# Fitting a helical minibinder to a HutD family protein

The site on this HutD family protein, from an unclassified Flavobacterium, posed a problem of mixed chemistry. Its strands and adjoining loops set a few hydrophobic side chains among many polar and charged ones, so a 65-residue binder had to bury nonpolar surface without stranding charges. All structures and outcomes described here are computed predictions, not laboratory measurements.

Target sequence: MNYKIISKNNLKTTTWQGGTTTELYIFPEDTNYQERNFDFRISTAEISLEQSSFTPLPNTNRELMLLEGSIEIIHESHYSKKMNKFDIDSFKGDWKTSAKGTCIDFNIMSKEKYNGKIEALNSESKHKRHLNNTSDFLILYIYKGEILVEIENDIIQLVKGNVLVLNKKVNIEINFTKTSEIIVSKIDIK

Starting binder: MSEKEKIKEKLYEELLEAILELPHIIRGFEEEIKKKGGNPEDYKIYQDMKKILRIMLRMLDFFDQ

This is the structural model for those sequences.
């Protein structure tokens, strides 16, 4: 099988003073966040504090997308911007970064030899989306709704909270069976 | 909405219902064969059900405009 499915009840959620963080995928799979020995890590977090700071991570890039809420993200000595649902900000992990406002976010942390990009796909007026996948990793997170994904000869049902990890450069088709919001992570080795 | 558009919308809903049900049938067959130590890919009906599902998914293209 050239892909992995992670169900919602197998995701690791950590509760902390400012909210919750759910790890969606970490690579290599035998690494962990505390040791900082991962190549890339994908997570979603619910931020309940009106003021928050990001942990500095040397030699690491961050791709951040908002899933809900509104924030002002502030990169000291670089820039600030306002973010709303599905807005994306790309920044360095060693920047001094803070945020004002509460949200649910989606984040890719990647070491320098990896490039991560986030895209939101929704069902709006279309029943089907084709993804021409040229990435080393293609990772789908079902934020809302339900889909059927076609990968080669397989058709896979994914529901809210499911994660699909594809580590093969093959095209896929996404068939929306409900009004859906899918977060797509594309990870490439430079 | 015209009468033709109402018919098209109803056909879409019926097609989508079928698309939602067939994966459950395929999974049920898959689980039963694996419990018996078999391989679902050895069964023509399993291959045929997947082919039918793919055809139904292609029929969605008619409604995607």
């Amino acid at each position: 099988m050239n892909y992995k499915i992670i169900s919602k009840n197998n995701l690791k959620t950590t509760t902390w003073q400012g909210g919750t963080t759910t790890e969606l995928y970490i690579f290599p799979e035998d690494t962990n966040y505390q040791e900082r020995n991962f190549d890339f890590r994908i997570s979603t977090a619910e931020i309940s504090l009106e003021q928050s700071s990001f942990t500095p991570l040397p030699n690491t890039n961050r791709e951040l997308m908002l899933l809900e809420g509104s924030i002002e993200i502030i990169h000291e000595s670089h820039y600030s911007k306002k973010m709303n649902k599905f807005d994306i900000d790309s920044f360095k992990g060693d920047w001094k970064t803070s945020a004002k406002g509460t949200c649910i976010d989606f984040n890719i942390m990647s070491k320098e030899k990896y490039n991560g990009k986030i895209e939101a796909l929704n069902s709006e007026s279309k029943h089907k989306r084709h993804l021409n996948n040229t990435s080393d990793f293609l990772i789908l997170y079902i934020y809302k709704g339900e889909i059927l994904v076609e990968i080669e000869n397989d058709i896979i049902q994914l529901v809210k909270g499911n994660v699909l990890v594809l580590n093969k450069k093959v095209n896929i088709e996404i068939n929306f069976t409900k009004t859906s919001e899918i977060i797509v992570s594309k990870i490439d080795i430079k | 909405m015209s009468e033709k558009e109402k018919i098209k919308e109803k056909l879409y809903e019926e097609l989508l219902e079928a698309i939602l049900e067939l994966p459950h049938i395929i999974r049920g067959f898959e689980e039963e064969i694996k419990k018996k130590g078999g391989n679902p890919e050895d069964y023509k009906i399993y291959q045929d059900m997947k082919k039918i599902l793919r055809i139904m998914l292609r029929m969605l293209d008619f409604f995607d405009q």

## 1. L53Y + D61S

Both changes lay in the binder's second helix. The starting design had no reliable docking position, so neither old residue had assignable contacts. The pair was disfavored by the calculation. The variant could not be placed either, leaving no structural explanation.

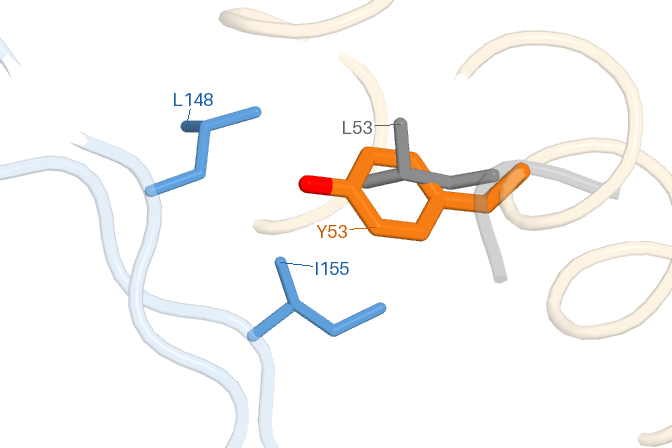
L53Y near target L148 and I155, with the old side chain gray, the new one orange and target residues blue. The close-ups each come from a single predicted structure, whose polar contacts are dashed; the text counts only contacts that most of the models share.

## 2. R54K + F63Y

These conservative changes, also in the second helix, replaced residues with no established partners. Predicted affinity was essentially unchanged. The binding mode remained uncertain, and the starting design stayed the running best.

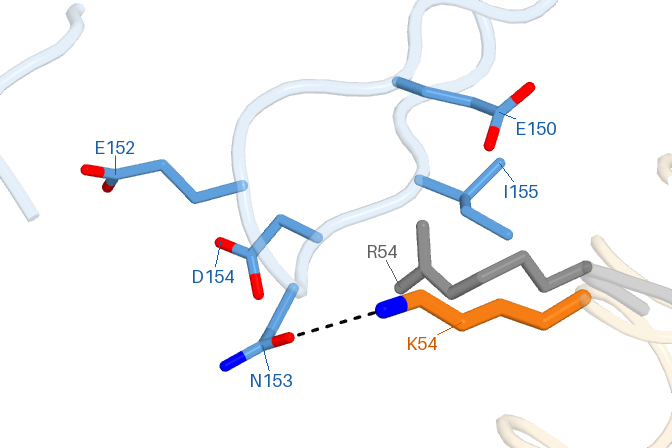
R54K beside target E150, E152, N153, D154 and I155.

## 3. L20D + P23V

In the first helix, an acid replaced a leucine and valine replaced a proline, neither of which had defined contacts. The calculation strongly favored this design, which became the running best.

A defined complex emerged, with V23 resting against target L148 and Q157. Removing proline may have regularized the helix while supplying a hydrophobic partner for L148. D20 sat near target E146, a potentially repulsive pairing, and its own contribution could not be separated.

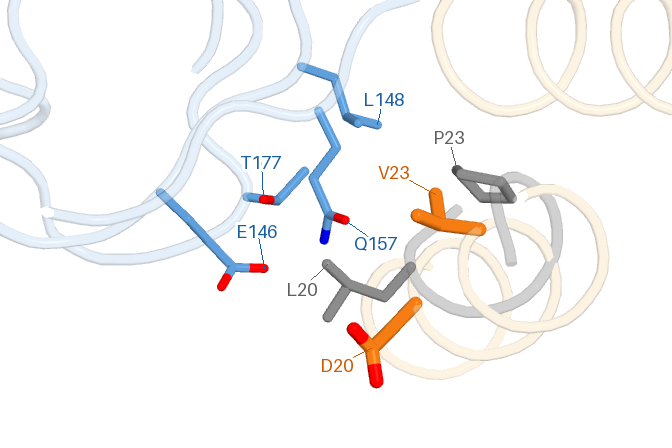
L20D + P23V with target E146, L148, Q157 and T177.

## 4. R27K + D61G

Binder R27, in the first helix, had lain against target Q157 and hydrogen-bonded to it. D61, in the second, had formed a salt bridge with target K128. Predicted affinity was much higher with these changes, and both were carried forward.

K27 preserved the interactions with Q157, whereas G61 only grazed K128. Binder V23 lost Q157, K50 lost a salt bridge to target D154, and D64 lost a hydrogen bond to target H127. These contacts did not explain the gain.

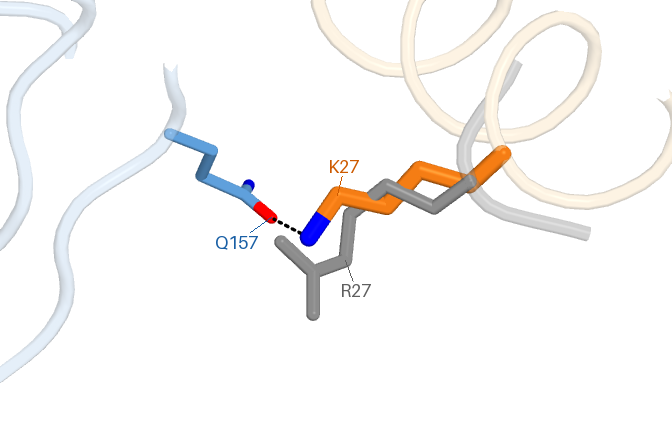
R27K beside target Q157.

## 5. L53I + L57H

In the second helix, L53 had leaned on target I155. L57 had nestled against target L148, E150 and N175, with a backbone hydrogen bond to K128. The variant was expected to be a much weaker binder.

It could no longer be docked reliably. Polar histidine probably suited the partly hydrophobic patch poorly, although isoleucine's branching near the backbone could also have disturbed the fit.

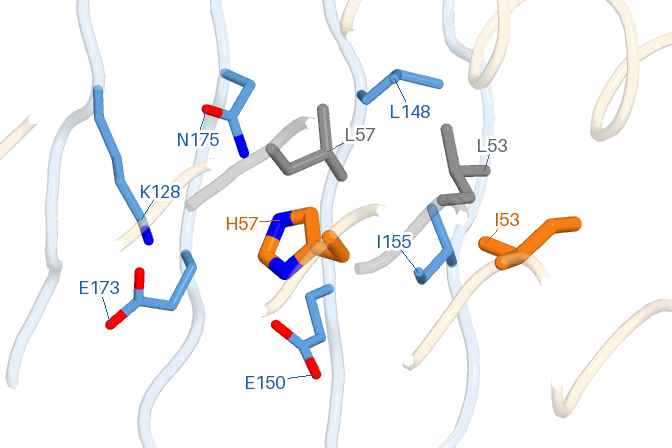
L53I + L57H with target K128, L148, E150, I155, E173 and N175.

## 6. V23W + L60N

Binder V23 had contacted target L148, and L60, in the second helix, had contacted target H127. Predicted affinity was lower.

W23 spread across L148, I155 and Q157, while binder K27 lost its packing against Q157. N60 lay against target K128 instead of H127. Tryptophan may have crowded its neighbor, or asparagine may have supplied too little nonpolar surface.

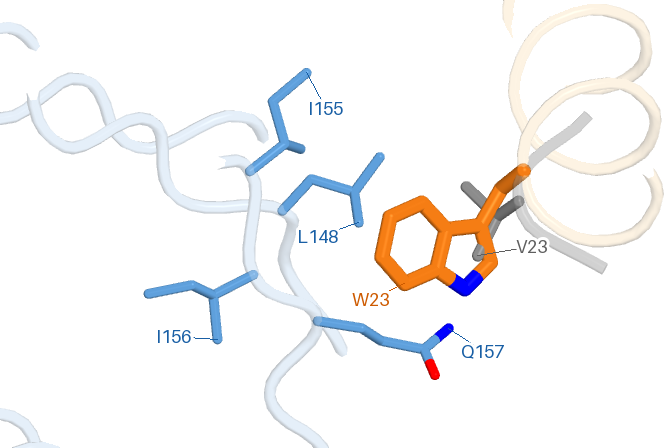
V23W with target L148, I155, I156 and Q157.

## 7. R54P + L57Y

Binder R54 had lain along target I155 and hydrogen-bonded to the backbone of N153, while binder L57 occupied the L148 patch. The calculation strongly disfavored the pair.

The binder moved to a different position. P54 had no persistent partner, and Y57 met the target's R36, T55 and L57, hydrogen-bonding to the backbone of target P56. A helix-distorting proline and a bulkier ring could each have spoiled the original fit.

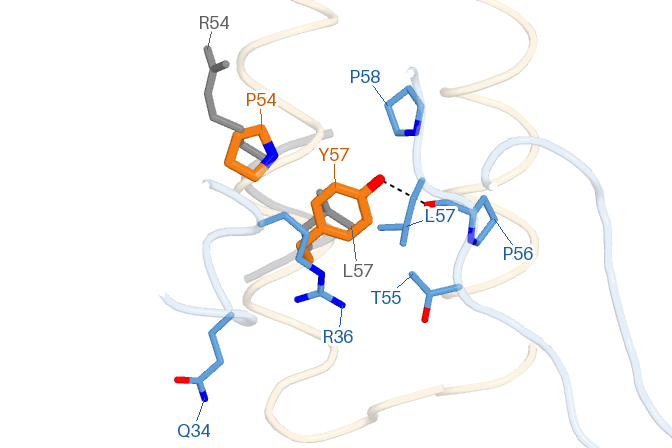
R54P + L57Y in superimposed binders, with target Q34, R36, T55, P56, L57 and P58.

## 8. K44E + L60W

Binder K44, in the second helix, had no lasting target contact, while L60 touched H127. This design was expected to be a weaker binder.

E44 also stayed clear of the target. W60 reached H127, N175, F176 and T177, and binder D20 gained a salt bridge to K178 and D64 a hydrogen bond to H127. However, K27 lost its packing on Q157, and L57 its backbone hydrogen bond to K128. The large ring may have shifted the helices at the expense of existing interactions.

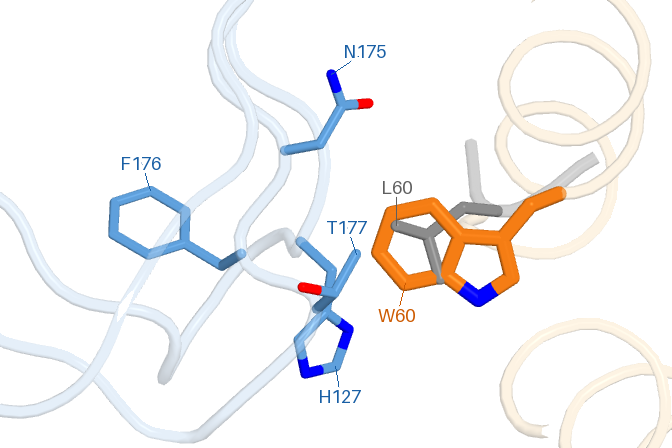
L60W with target H127, N175, F176 and T177.

## 9. V23A + L60F

This pair shrank the binder residue facing target L148 and enlarged the one facing H127. It was disfavored by the calculation.

A23 still reached L148, and F60 added N175 and F176 to its H127 contact. Binder K27 no longer packed against Q157, nor L57 against L148. As with tryptophan, a wider reach at position 60 came with losses elsewhere, though the smaller alanine might also have been responsible.

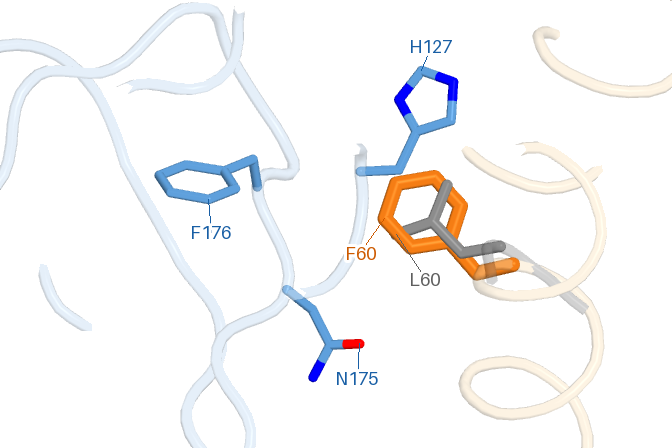
L60F with target H127, N175 and F176.

## 10. K50A + L60Q

Binder K50, in the second helix, had donated a hydrogen bond to the backbone of target N153, and L60 had rested on H127. Predicted affinity fell sharply.

A50 merely brushed target I155. Q60 kept H127 and formed a hydrogen bond to the F176 backbone. That bond apparently could not offset losing the lysine's hold on the loop, the leucine's hydrophobic surface, or both.

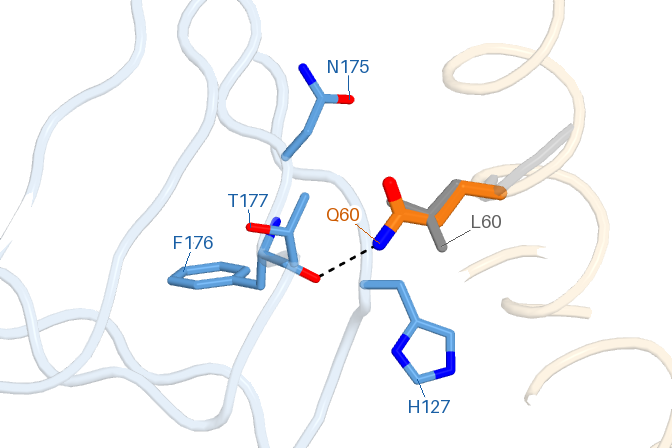
L60Q with target H127, N175, F176 and T177.

## 11. E21A + G28K

Neither of these first-helix positions had a persistent target contact. The calculation showed no clear preference, and the running best was retained. A21 and K28 also stayed off the target, which probably explained why their added positive net charge mattered little.

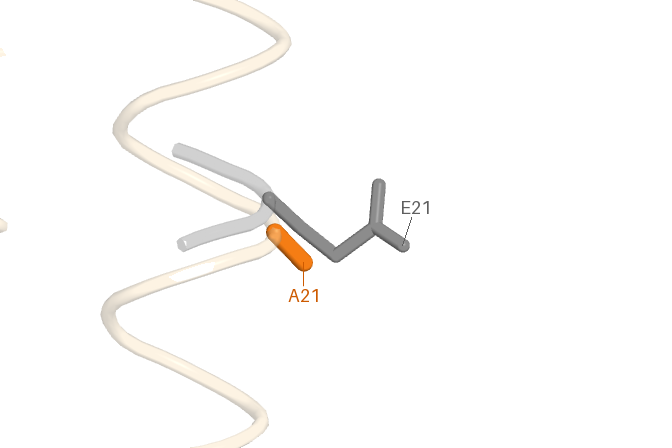
E21A, with no target residue close enough to be drawn.

## 12. L57K + F63Q

Binder L57 had sat against target L148, E150 and N175, while F63 only skimmed H127. The variant was expected to be a far weaker binder.

No dependable complex was found. Although lysine might seem a partner for E150, placing a charge against L148 was probably costly. F63Q could have contributed, but this result and the histidine and tyrosine variants together suggested a need for an uncharged, aliphatic side chain at 57.

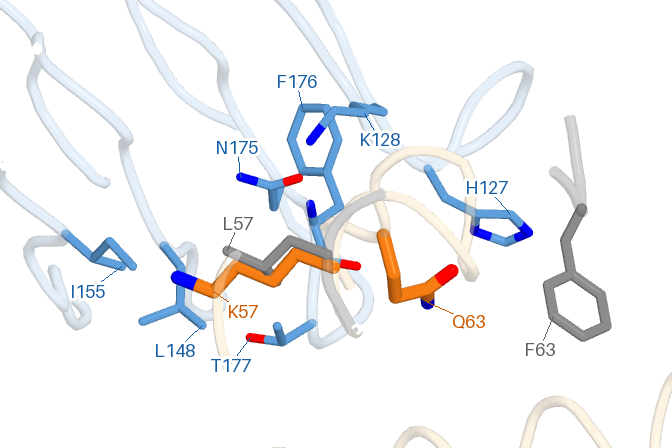
L57K + F63Q in superimposed binders, with target H127, K128, L148, I155, N175, F176 and T177.

## 13. R54Y + D64Q

Binder R54 had engaged target I155 and the N153 backbone. D64, near the binder's C-terminus, had touched K126 and H127 and hydrogen-bonded to the backbones of H127 and K128. Predicted affinity was much lower.

Y54 retained I155 but lost the N153 bond. Q64 lay against H127 and K128, keeping only the K128 backbone bond, and binder L16 lost target T177. Weaker attachment to both target loops was a plausible cause.

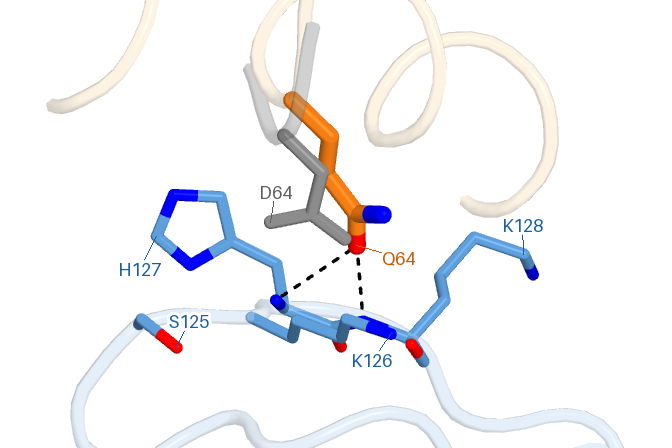
D64Q with target S125, K126, H127 and K128.

## 14. V23S + G61D

Serine replaced the valine facing target L148, and aspartate returned where glycine had scarcely reached K128. The pair was heavily disfavored by the calculation.

S23 touched L148 and hydrogen-bonded to Q157, and D61 restored its salt bridge. Binder R58 paired with target E150 but also approached the like-charged K128. L53 gained L148, while L57 lost both L148 and its backbone bond to K128, and L16 lost T177. The new polar interactions seemed poor compensation for this rearrangement. Both comparisons of aspartate with glycine at 61 went glycine's way, though neither isolated it.

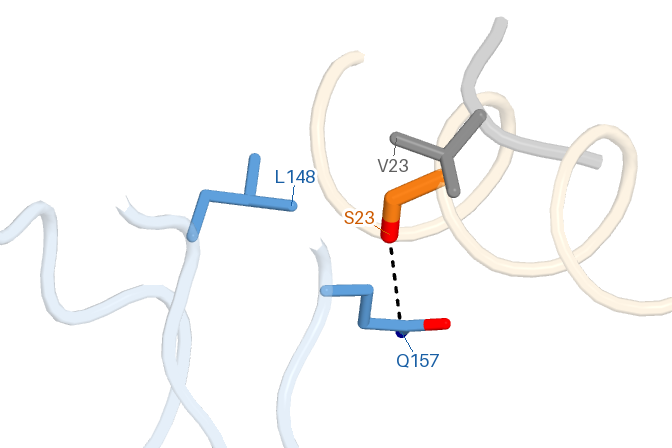
V23S with target L148 and Q157.

## 15. L16A + I26M

In the first helix, L16 had pressed against target T177, while I26 had no lasting target partner. The design was expected to be a stronger binder and became the running best.

A16 kept T177, and M26 stayed off the interface. Binder I19 now touched T177, D20 hydrogen-bonded to it, and Y12 bonded to the F176 backbone, although L57 lost L148. The smaller alanine may have let the helix settle closer to the strand; methionine could also have altered the binder's internal packing.

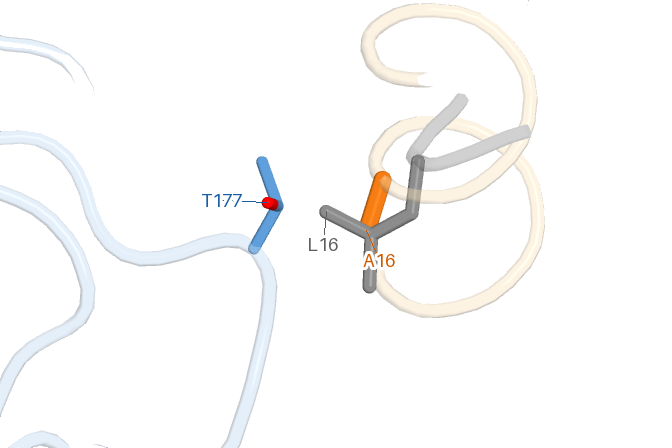
L16A beside target T177.

## 16. K27E + F63W

Binder K27 had lain against target Q157, and F63 had made only glancing contact with H127. Predicted affinity dropped substantially.

E27 hardly reached Q157. W63 settled against H127 and L60 gained K128, but D20 lost its hydrogen bond to T177. The shorter, acidic side chain may have been a poor match for a surface carrying E146 and D154, although tryptophan's bulk could also have shifted the binder.

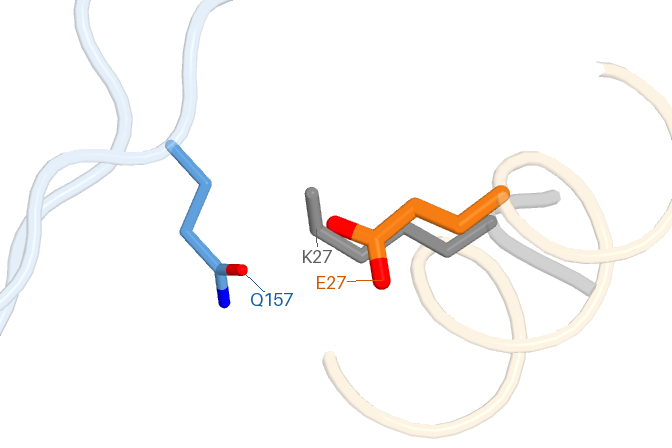
K27E beside target Q157.

## What the target wants

The best design came from trial 15, carrying L16A + L20D + P23V + I26M + R27K + D61G. Its interface was confidently modelled, and its predicted affinity was far higher than that of the start.

Final binder: MSEKEKIKEKLYEELAEAIDELVHIMKGFEEEIKKKGGNPEDYKIYQDMKKILRIMLRMLGFFDQ

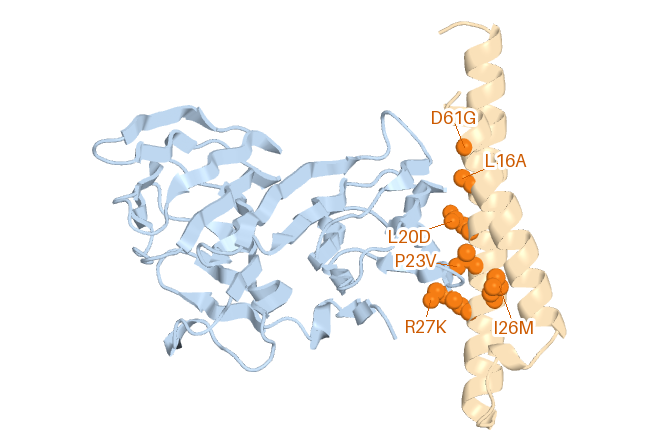
The final complex, with the target pale blue, the binder pale orange and side chains that differ from the start shown as orange spheres.

Because changes came in pairs, preferences at single positions remained inferences. The predictions favored moderately sized aliphatic side chains over the strands: binder V23 on target L148, L53 on I155, L57 against E150, I155 and N175, and L60 on N175. Beside target T177, they favored a small A16 accompanied by I19.

Polar interactions framed this core. Binder Y12 touched H127 and bonded to the F176 backbone, while D20 engaged T177 and K178 despite nearby E146. K27 lay against Q157, the long basic K50 and R54 donated hydrogen bonds to the N153 backbone, and D64 held the K126–K128 segment.

The predictions argued against proline within the contacting helices, polar or aromatic replacements at 23, 57 and 60, an acid at 27 or 61, and removing the hydrogen bonds to the target loops. Extra contacts from a large ring or a new salt bridge were no guarantee of higher predicted affinity, and often came with losses elsewhere in the interface.